The target was the H/ACA RNA-protein complex protein Gar1 from Ferroplasmaceae.

Target sequence: MKYECQIVHKRNNEILIRINNCLNLHGKIYDSNEKAIGRITRILGPVSNPYALAYLASVDYSPEKVYVKC

Starting antibody Fv, with heavy (HC) and light (LC) chains each numbered sequentially: VH: EVTLKESGPALVKPTQTLTLTCTFSGFSLNDHRIAVGWIRQPPGKALEWLANIEYNDSKFYNPSLKNRLTISKDTSKNQVVLTMTNMDPVDTATYYCARAEQDILDVWGQGTMVTVSS VL: DIQMTQSPSSLSASVGDRVTITCLASEDISLFLAWYQQKPGKAPKLLIYAASSLQSGVPSRFSGSGSGTDYTLTISSLQPEDFATYYCQQSFDEPWTFGGGTKVEIK

Modelled complex:
Amino acid sequence: MKYECQIVHKRNNEILIRINNCLNLHGKIYDSNEKAIGRITRILGPVSNPYALAYLASVDYSPEKVYVKC
Amino acid sequence: EVTLKESGPALVKPTQTLTLTCTFSGFSLNDHRIAVGWIRQPPGKALEWLANIEYNDSKFYNPSLKNRLTISKDTSKNQVVLTMTNMDPVDTATYYCARAEQDILDVWGQGTMVTVSS
Amino acid sequence: DIQMTQSPSSLSASVGDRVTITCLASEDISLFLAWYQQKPGKAPKLLIYAASSLQSGVPSRFSGSGSGTDYTLTISSLQPEDFATYYCQQSFDEPWTFGGGTKVEIK
């Protein structure tokens, strides 16, 4: 199952994303074409409103949205 | 100024357990972007990834060796330890530890040669 | 497991030549690819990460390109100190896997 995540902030190849569902600390993040473009490295915030830090495989990626899979 | 150094026995007999220690400096395993991994290279052959350990004690093993490998860390000593059971002459190799930053093996130790022979 | 097929296995070239080494992944690895240089008796040294990003301190004559399954390391003007074996490596999925290596000899 694929879930859309809002990008809150991007600096170089690191992004902060909102995670509302099913979260895997080592999970991949995907673009709208289901291509893997990065990986989650840390979970932040309270259980009721979690965020994740992730890196993008390339600084050239500039997605408006990313997706996670469960 | 990031460094890693492998230590352990140079010679092991078949069936014995190998214990290797990676002592590192210039970085911390408390950083969520950082892991320490082990890679080996038989003489004249390609590199083979063995295991990683991450800041939160998450452990990842090469599935072809998973029942033989144990990785652990001691953050207070800046050390990572690899144990490999039931050594065989085919396990003769140079063993490297390396830092992975965002899954990129960017700094390597000098390696330690382990010979498995009766 | 993702298999990395590297070609050629060896080559000889003159100083100043353009050298190209290829790496073929058995499945799409989405730029999760690195290149290493290894000199005899030494540990591998990272050259390129994320398929095309140059590691700090690496000469600009080294470059990486490619996407999907097909990746290339290029040395634009071969120097005597570039005599080494080169490896590609994917970090897309565990186990992380390396190519078989390309030995570059200077003539």

All structures and binding effects were computed rather than measured, and may be mistaken.

## Design 1: HC Y55F

HC Y55F removed the hydroxyl from a CDR-H2 tyrosine that grazed target L25, T41 and R42. The replacement appeared to impair predicted binding, so the starting design remained the parent. The variant could not be placed reliably on the target, leaving no contacts to explain the loss.

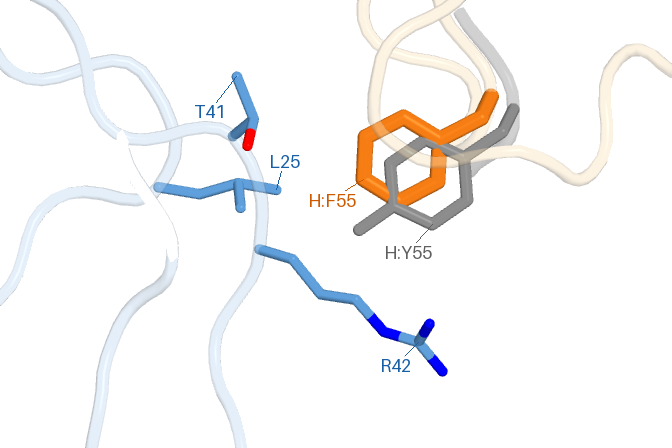
HC Y55F overlaid on the parent's pose near target L25, T41 and R42, with the old side chain gray, the new one orange and target residues blue. Dashes in these pictures mark polar contacts in a single prediction; the text follows the consensus of the predictions, so the two can differ.

## Design 2: HC E54Y

HC E54Y replaced a CDR-H2 glutamate that lay against target H26, hydrogen-bonded to it and formed a salt bridge with target R39. Compared with the parent, this design showed a large gain in predicted affinity and became the new parent.

The tyrosine kept only the packing against H26, while the backbones of LC S91 and F92 gained hydrogen bonds to target R39. An aromatic ring probably suited the histidine better, and the light chain may have compensated for the lost salt bridge.

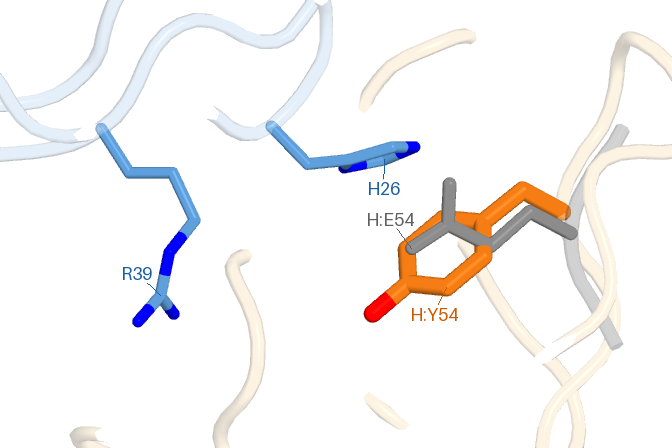
HC E54Y with target H26 and R39.

## Design 3: HC N56D

HC N56D added a negative charge in CDR-H2, where the asparagine had only brushed target L25. Our calculations indicated that the replacement strongly favored complex formation, and it was carried forward with HC E54Y.

The aspartate packed against L25 and hydrogen-bonded to target H26. Nearby, HC S58 also gained a hydrogen bond to H26, and HC Y55 bonded to the backbone of target T41. Since aspartate and asparagine are similar in shape, the carboxylate's strength as an acceptor may have settled the loop.

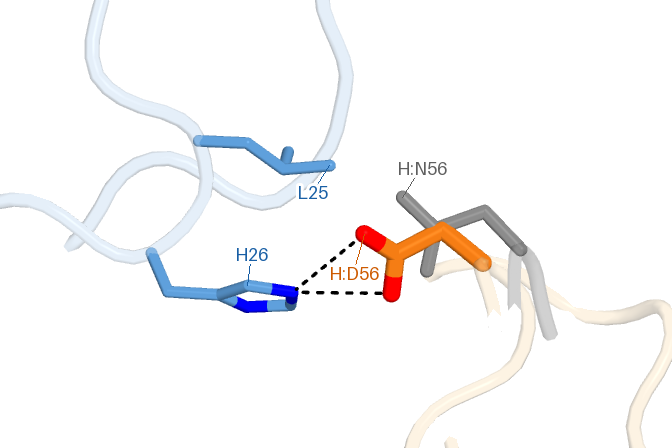
HC N56D with target L25 and H26.

## Design 4: HC Y54W

HC Y54W enlarged the ring resting on target H26. Owing to this replacement, the modelled complex weakened greatly, and the parent was kept. Tryptophan still reached H26, but HC D103 lost its salt bridge with target R39, suggesting that the extra bulk disturbed the nearby arginine.

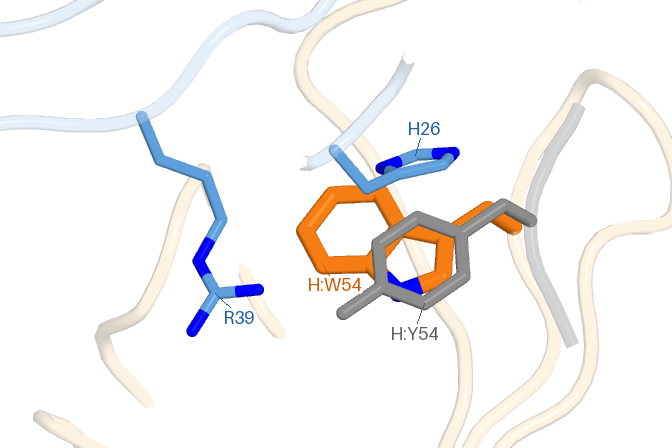
HC Y54W with target H26 and R39.

## Design 5: LC D28R

LC D28R reversed the charge of a CDR-L1 aspartate that formed a salt bridge with target K35. It appeared to impair predicted binding and was dropped. The arginine found no stable partner, and LC S30 and L31 lost their contacts with target Y61. Repulsion from the lysine may have added to the cost of losing the bridge.

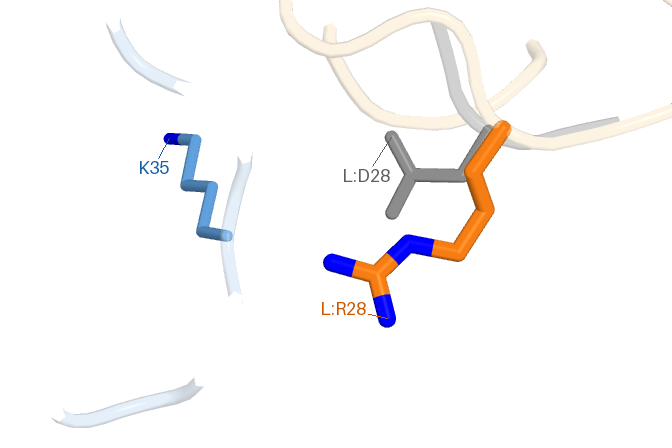
LC D28R with target K35.

## Design 6: LC S91D

LC S91D replaced a CDR-L3 serine that had no persistent target contact. Relative to the parent, the design showed a loss of computed affinity and was set aside.

The new residue hydrogen-bonded to target R39, but only through its backbone. Meanwhile, the LC D28 salt bridge to target K35 and the LC S30 bond to target Y61 disappeared. The added charge apparently earned nothing to offset these losses.

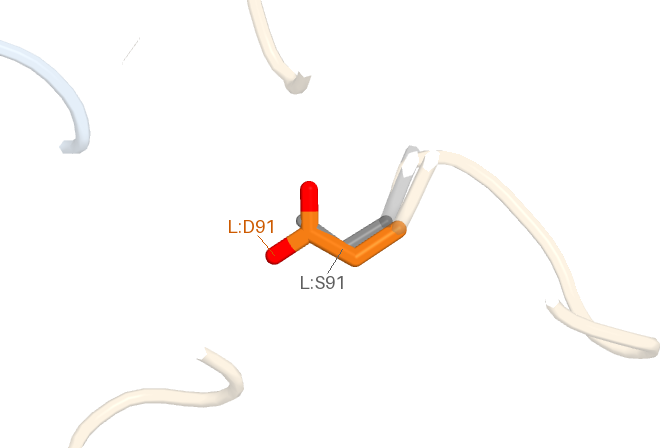
The LC S91D replacement in close-up.

## Design 7: HC D56W

HC D56W put a bulky ring in place of the aspartate that touched target L25 and hydrogen-bonded to target H26. The calculations indicated that it strongly disfavored complex formation, so the aspartate stayed. Tryptophan preserved the L25 packing but lost the H26 bond, for which hydrophobic surface seemed a poor substitute.

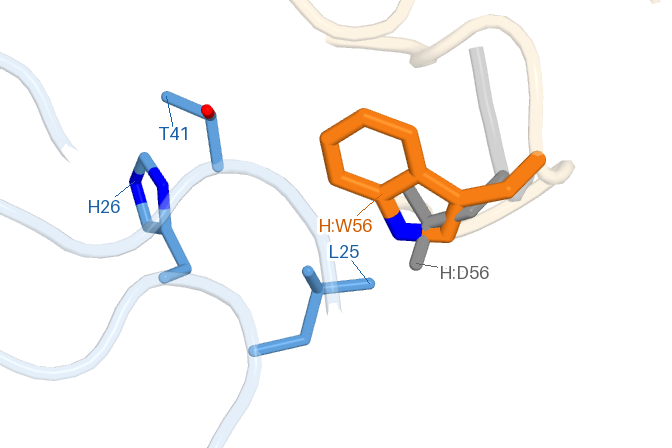
HC D56W with target L25, H26 and T41.

## Design 8: HC D56T

HC D56T presented a small, neutral side chain to target L25 and H26 in place of the same aspartate. With this replacement the predicted complex weakened, and the parent stood. Threonine also packed against L25 without bonding to H26. Asparagine, tryptophan and threonine all lacked that bond and all fared worse than aspartate, which pointed to the bond as the likely advantage.

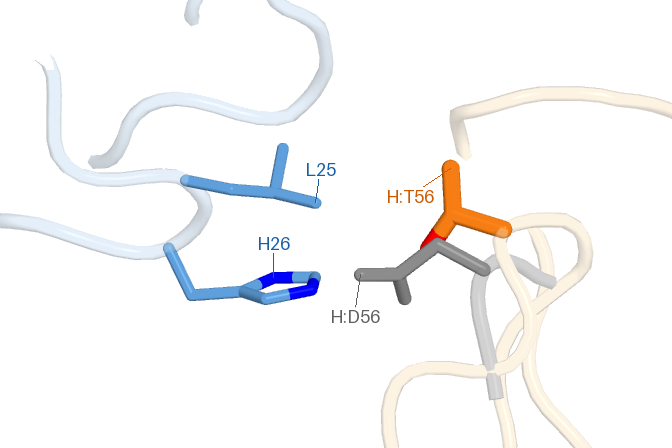
HC D56T with target L25 and H26.

## Design 9: LC F32I

LC F32I removed a CDR-L1 ring that covered target I37, G38, Y55 and A57. The replacement appeared to impair predicted binding severely and was not kept. Isoleucine reached only A57. Although hydrophobic, its branched side chain probably could not span the patch as a flat ring did.

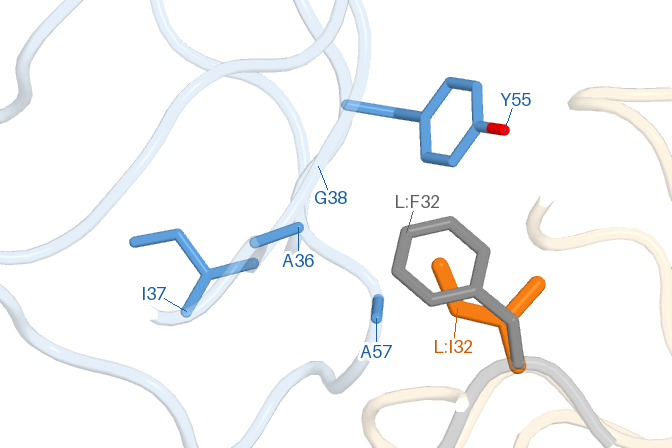
LC F32I with target A36, I37, G38, Y55 and A57.

## Design 10: LC F32V

LC F32V placed a still smaller side chain over the patch the phenylalanine covered. Against the parent, this design showed a large loss of predicted affinity and was discarded. Valine made only glancing contact with target A57, supporting the inference that this position needed breadth and reach.

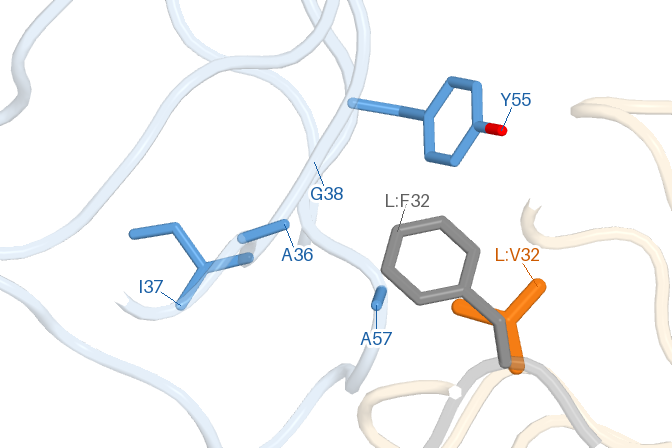
LC F32V with target A36, I37, G38, Y55 and A57.

## Design 11: LC D28Y

LC D28Y exchanged the aspartate paired with target K35 for a neutral aromatic residue. Our calculations indicated that it disfavored complex formation, leaving the parent unchanged. Tyrosine lay against the lysine but could not form a salt bridge. As with arginine here, the LC S30 backbone bond to target Y61 was also lost, so the aspartate may have helped position the loop.

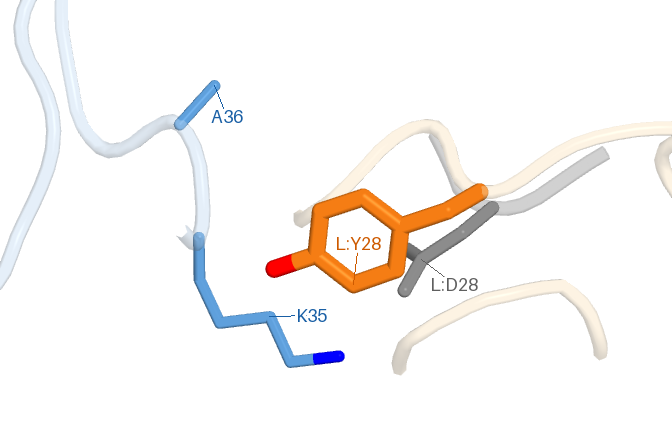
LC D28Y with target K35 and A36.

## Design 12: HC Y55D

HC Y55D replaced the tyrosine that, in this parent, hydrogen-bonded to the backbone of target T41. As a result, the modelled complex weakened, and the tyrosine was retained.

The aspartate formed a salt bridge with target R42, but the T41 bond vanished, as did the packing of HC D56 against target L25. Together with the earlier phenylalanine design, this suggested a preference for a hydroxyl held out on a long ring.

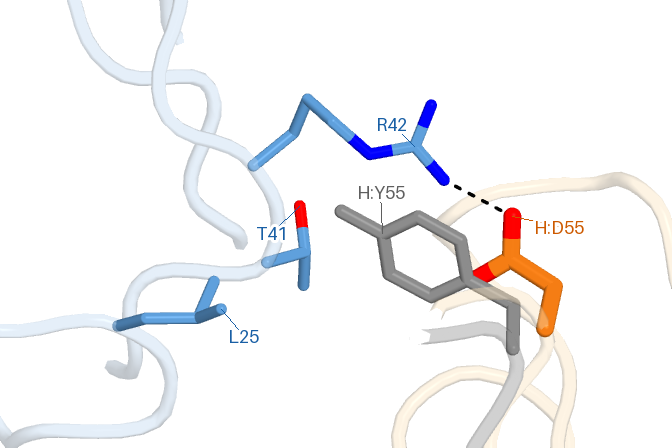
HC Y55D with target L25, T41 and R42.

## Design 13: LC F92E

LC F92E replaced a CDR-L3 phenylalanine that rested against target K28 and A36 and made a backbone hydrogen bond to K28. It appeared to impair predicted binding and was not adopted. Glutamate still touched A36, but traded the other contacts for a salt bridge with K28. That charge pair probably did not repay the lost packing and the cost of stripping water from a carboxylate.

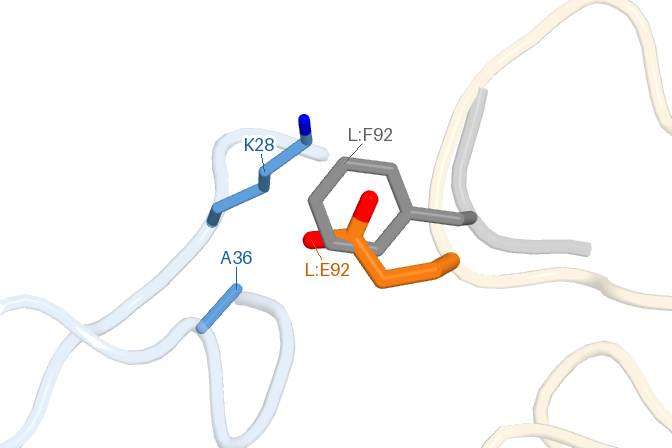
LC F92E with target K28 and A36.

## Design 14: HC Y54Q

HC Y54Q substituted a flexible amide for the ring against target H26. In comparison to the parent, the design showed lower computed affinity and was passed over. Glutamine still touched H26, but HC D56 lost its packing against target L25, and LC E94 its salt bridge with target R39. Tyrosine seemed to offer a fit that neither the flexible glutamate and glutamine nor the larger tryptophan could match.

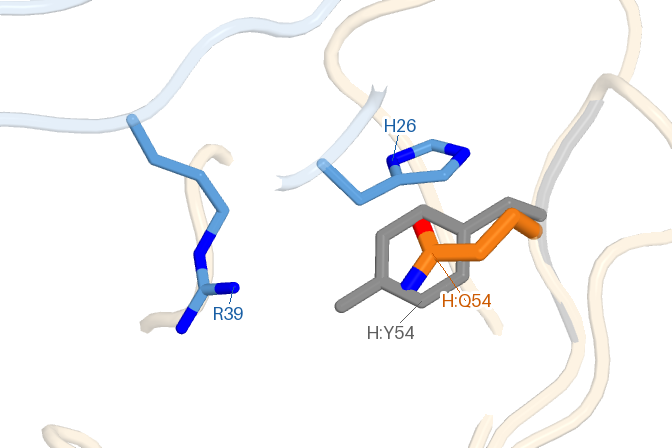
HC Y54Q with target H26 and R39.

## Design 15: HC E101Y and LC F32W

HC E101Y replaced a CDR-H3 glutamate with no lasting target contact, while LC F32W enlarged the ring over target I37, G38, Y55 and A57. Our calculations indicated that together they favored complex formation, and both were kept.

The tryptophan retained the phenylalanine's contacts, extended to target K28 and A36, and hydrogen-bonded to target Y55. HC Y101 only skimmed target E14. Elsewhere, HC R33 gained a salt bridge with target E14, while LC D28 lost its bridge with target K35. The broader ring was a plausible source of the gain, but neither replacement was tested alone, so neither could be credited separately.

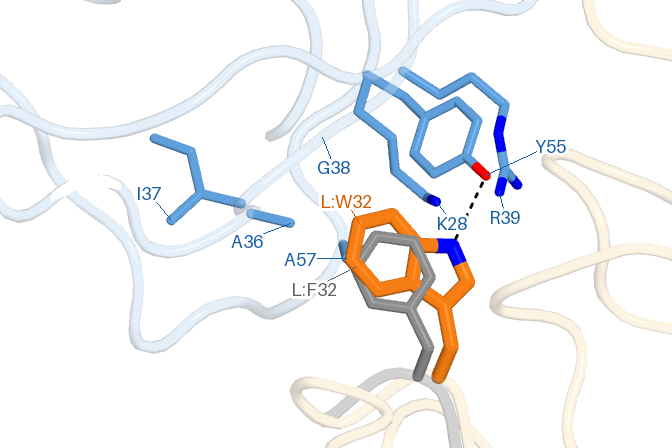
LC F32W with target K28, A36, I37, G38, R39, Y55 and A57.

## What the predictions favored

The best design carried HC E54Y, N56D and E101Y with LC F32W. It was predicted to bind far better than the start, and its interface was modelled with confidence.

Final sequence: VH: EVTLKESGPALVKPTQTLTLTCTFSGFSLNDHRIAVGWIRQPPGKALEWLANIYYDDSKFYNPSLKNRLTISKDTSKNQVVLTMTNMDPVDTATYYCARAYQDILDVWGQGTMVTVSS VL: DIQMTQSPSSLSASVGDRVTITCLASEDISLWLAWYQQKPGKAPKLLIYAASSLQSGVPSRFSGSGSGTDYTLTISSLQPEDFATYYCQQSFDEPWTFGGGTKVEIK

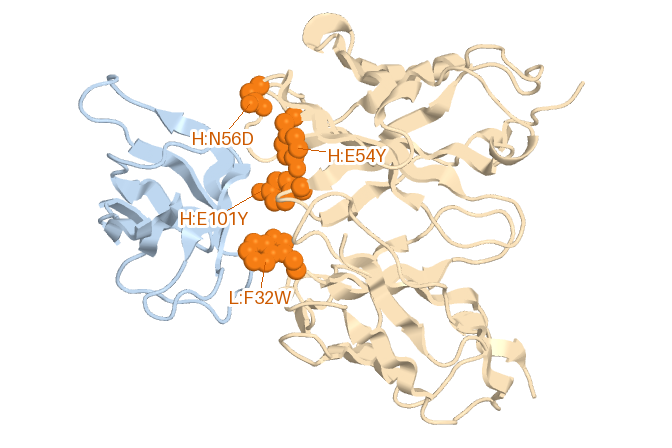
The whole final complex, with the target pale blue, the binder pale orange and side chains that differ from the start as orange spheres.

Around target L25, H26 and T41, the predictions favored tyrosines at HC 54 and 55 and a hydrogen-bonding aspartate at HC 56. Over target I37, G38, Y55 and A57, they favored a broad aromatic ring at LC 32, with another at LC 92 against target K28 and A36. HC H32 on target T41, HC R33 with target E14, and HC D103 with target R39 and Y55 also supported the modelled interface, but were never varied.

The replacements to avoid, according to the predictions, were smaller aliphatic residues at LC 32, oversized or flexible ones at HC 54, and loss of the aspartate at HC 56 or, with phenylalanine at LC 32, at LC 28. New acids at HC 55, LC 91 and LC 92 were also disfavored, even where they formed salt bridges. Well-fitted rings and well-placed hydrogen bonds generally served predicted binding better than additional charge pairs.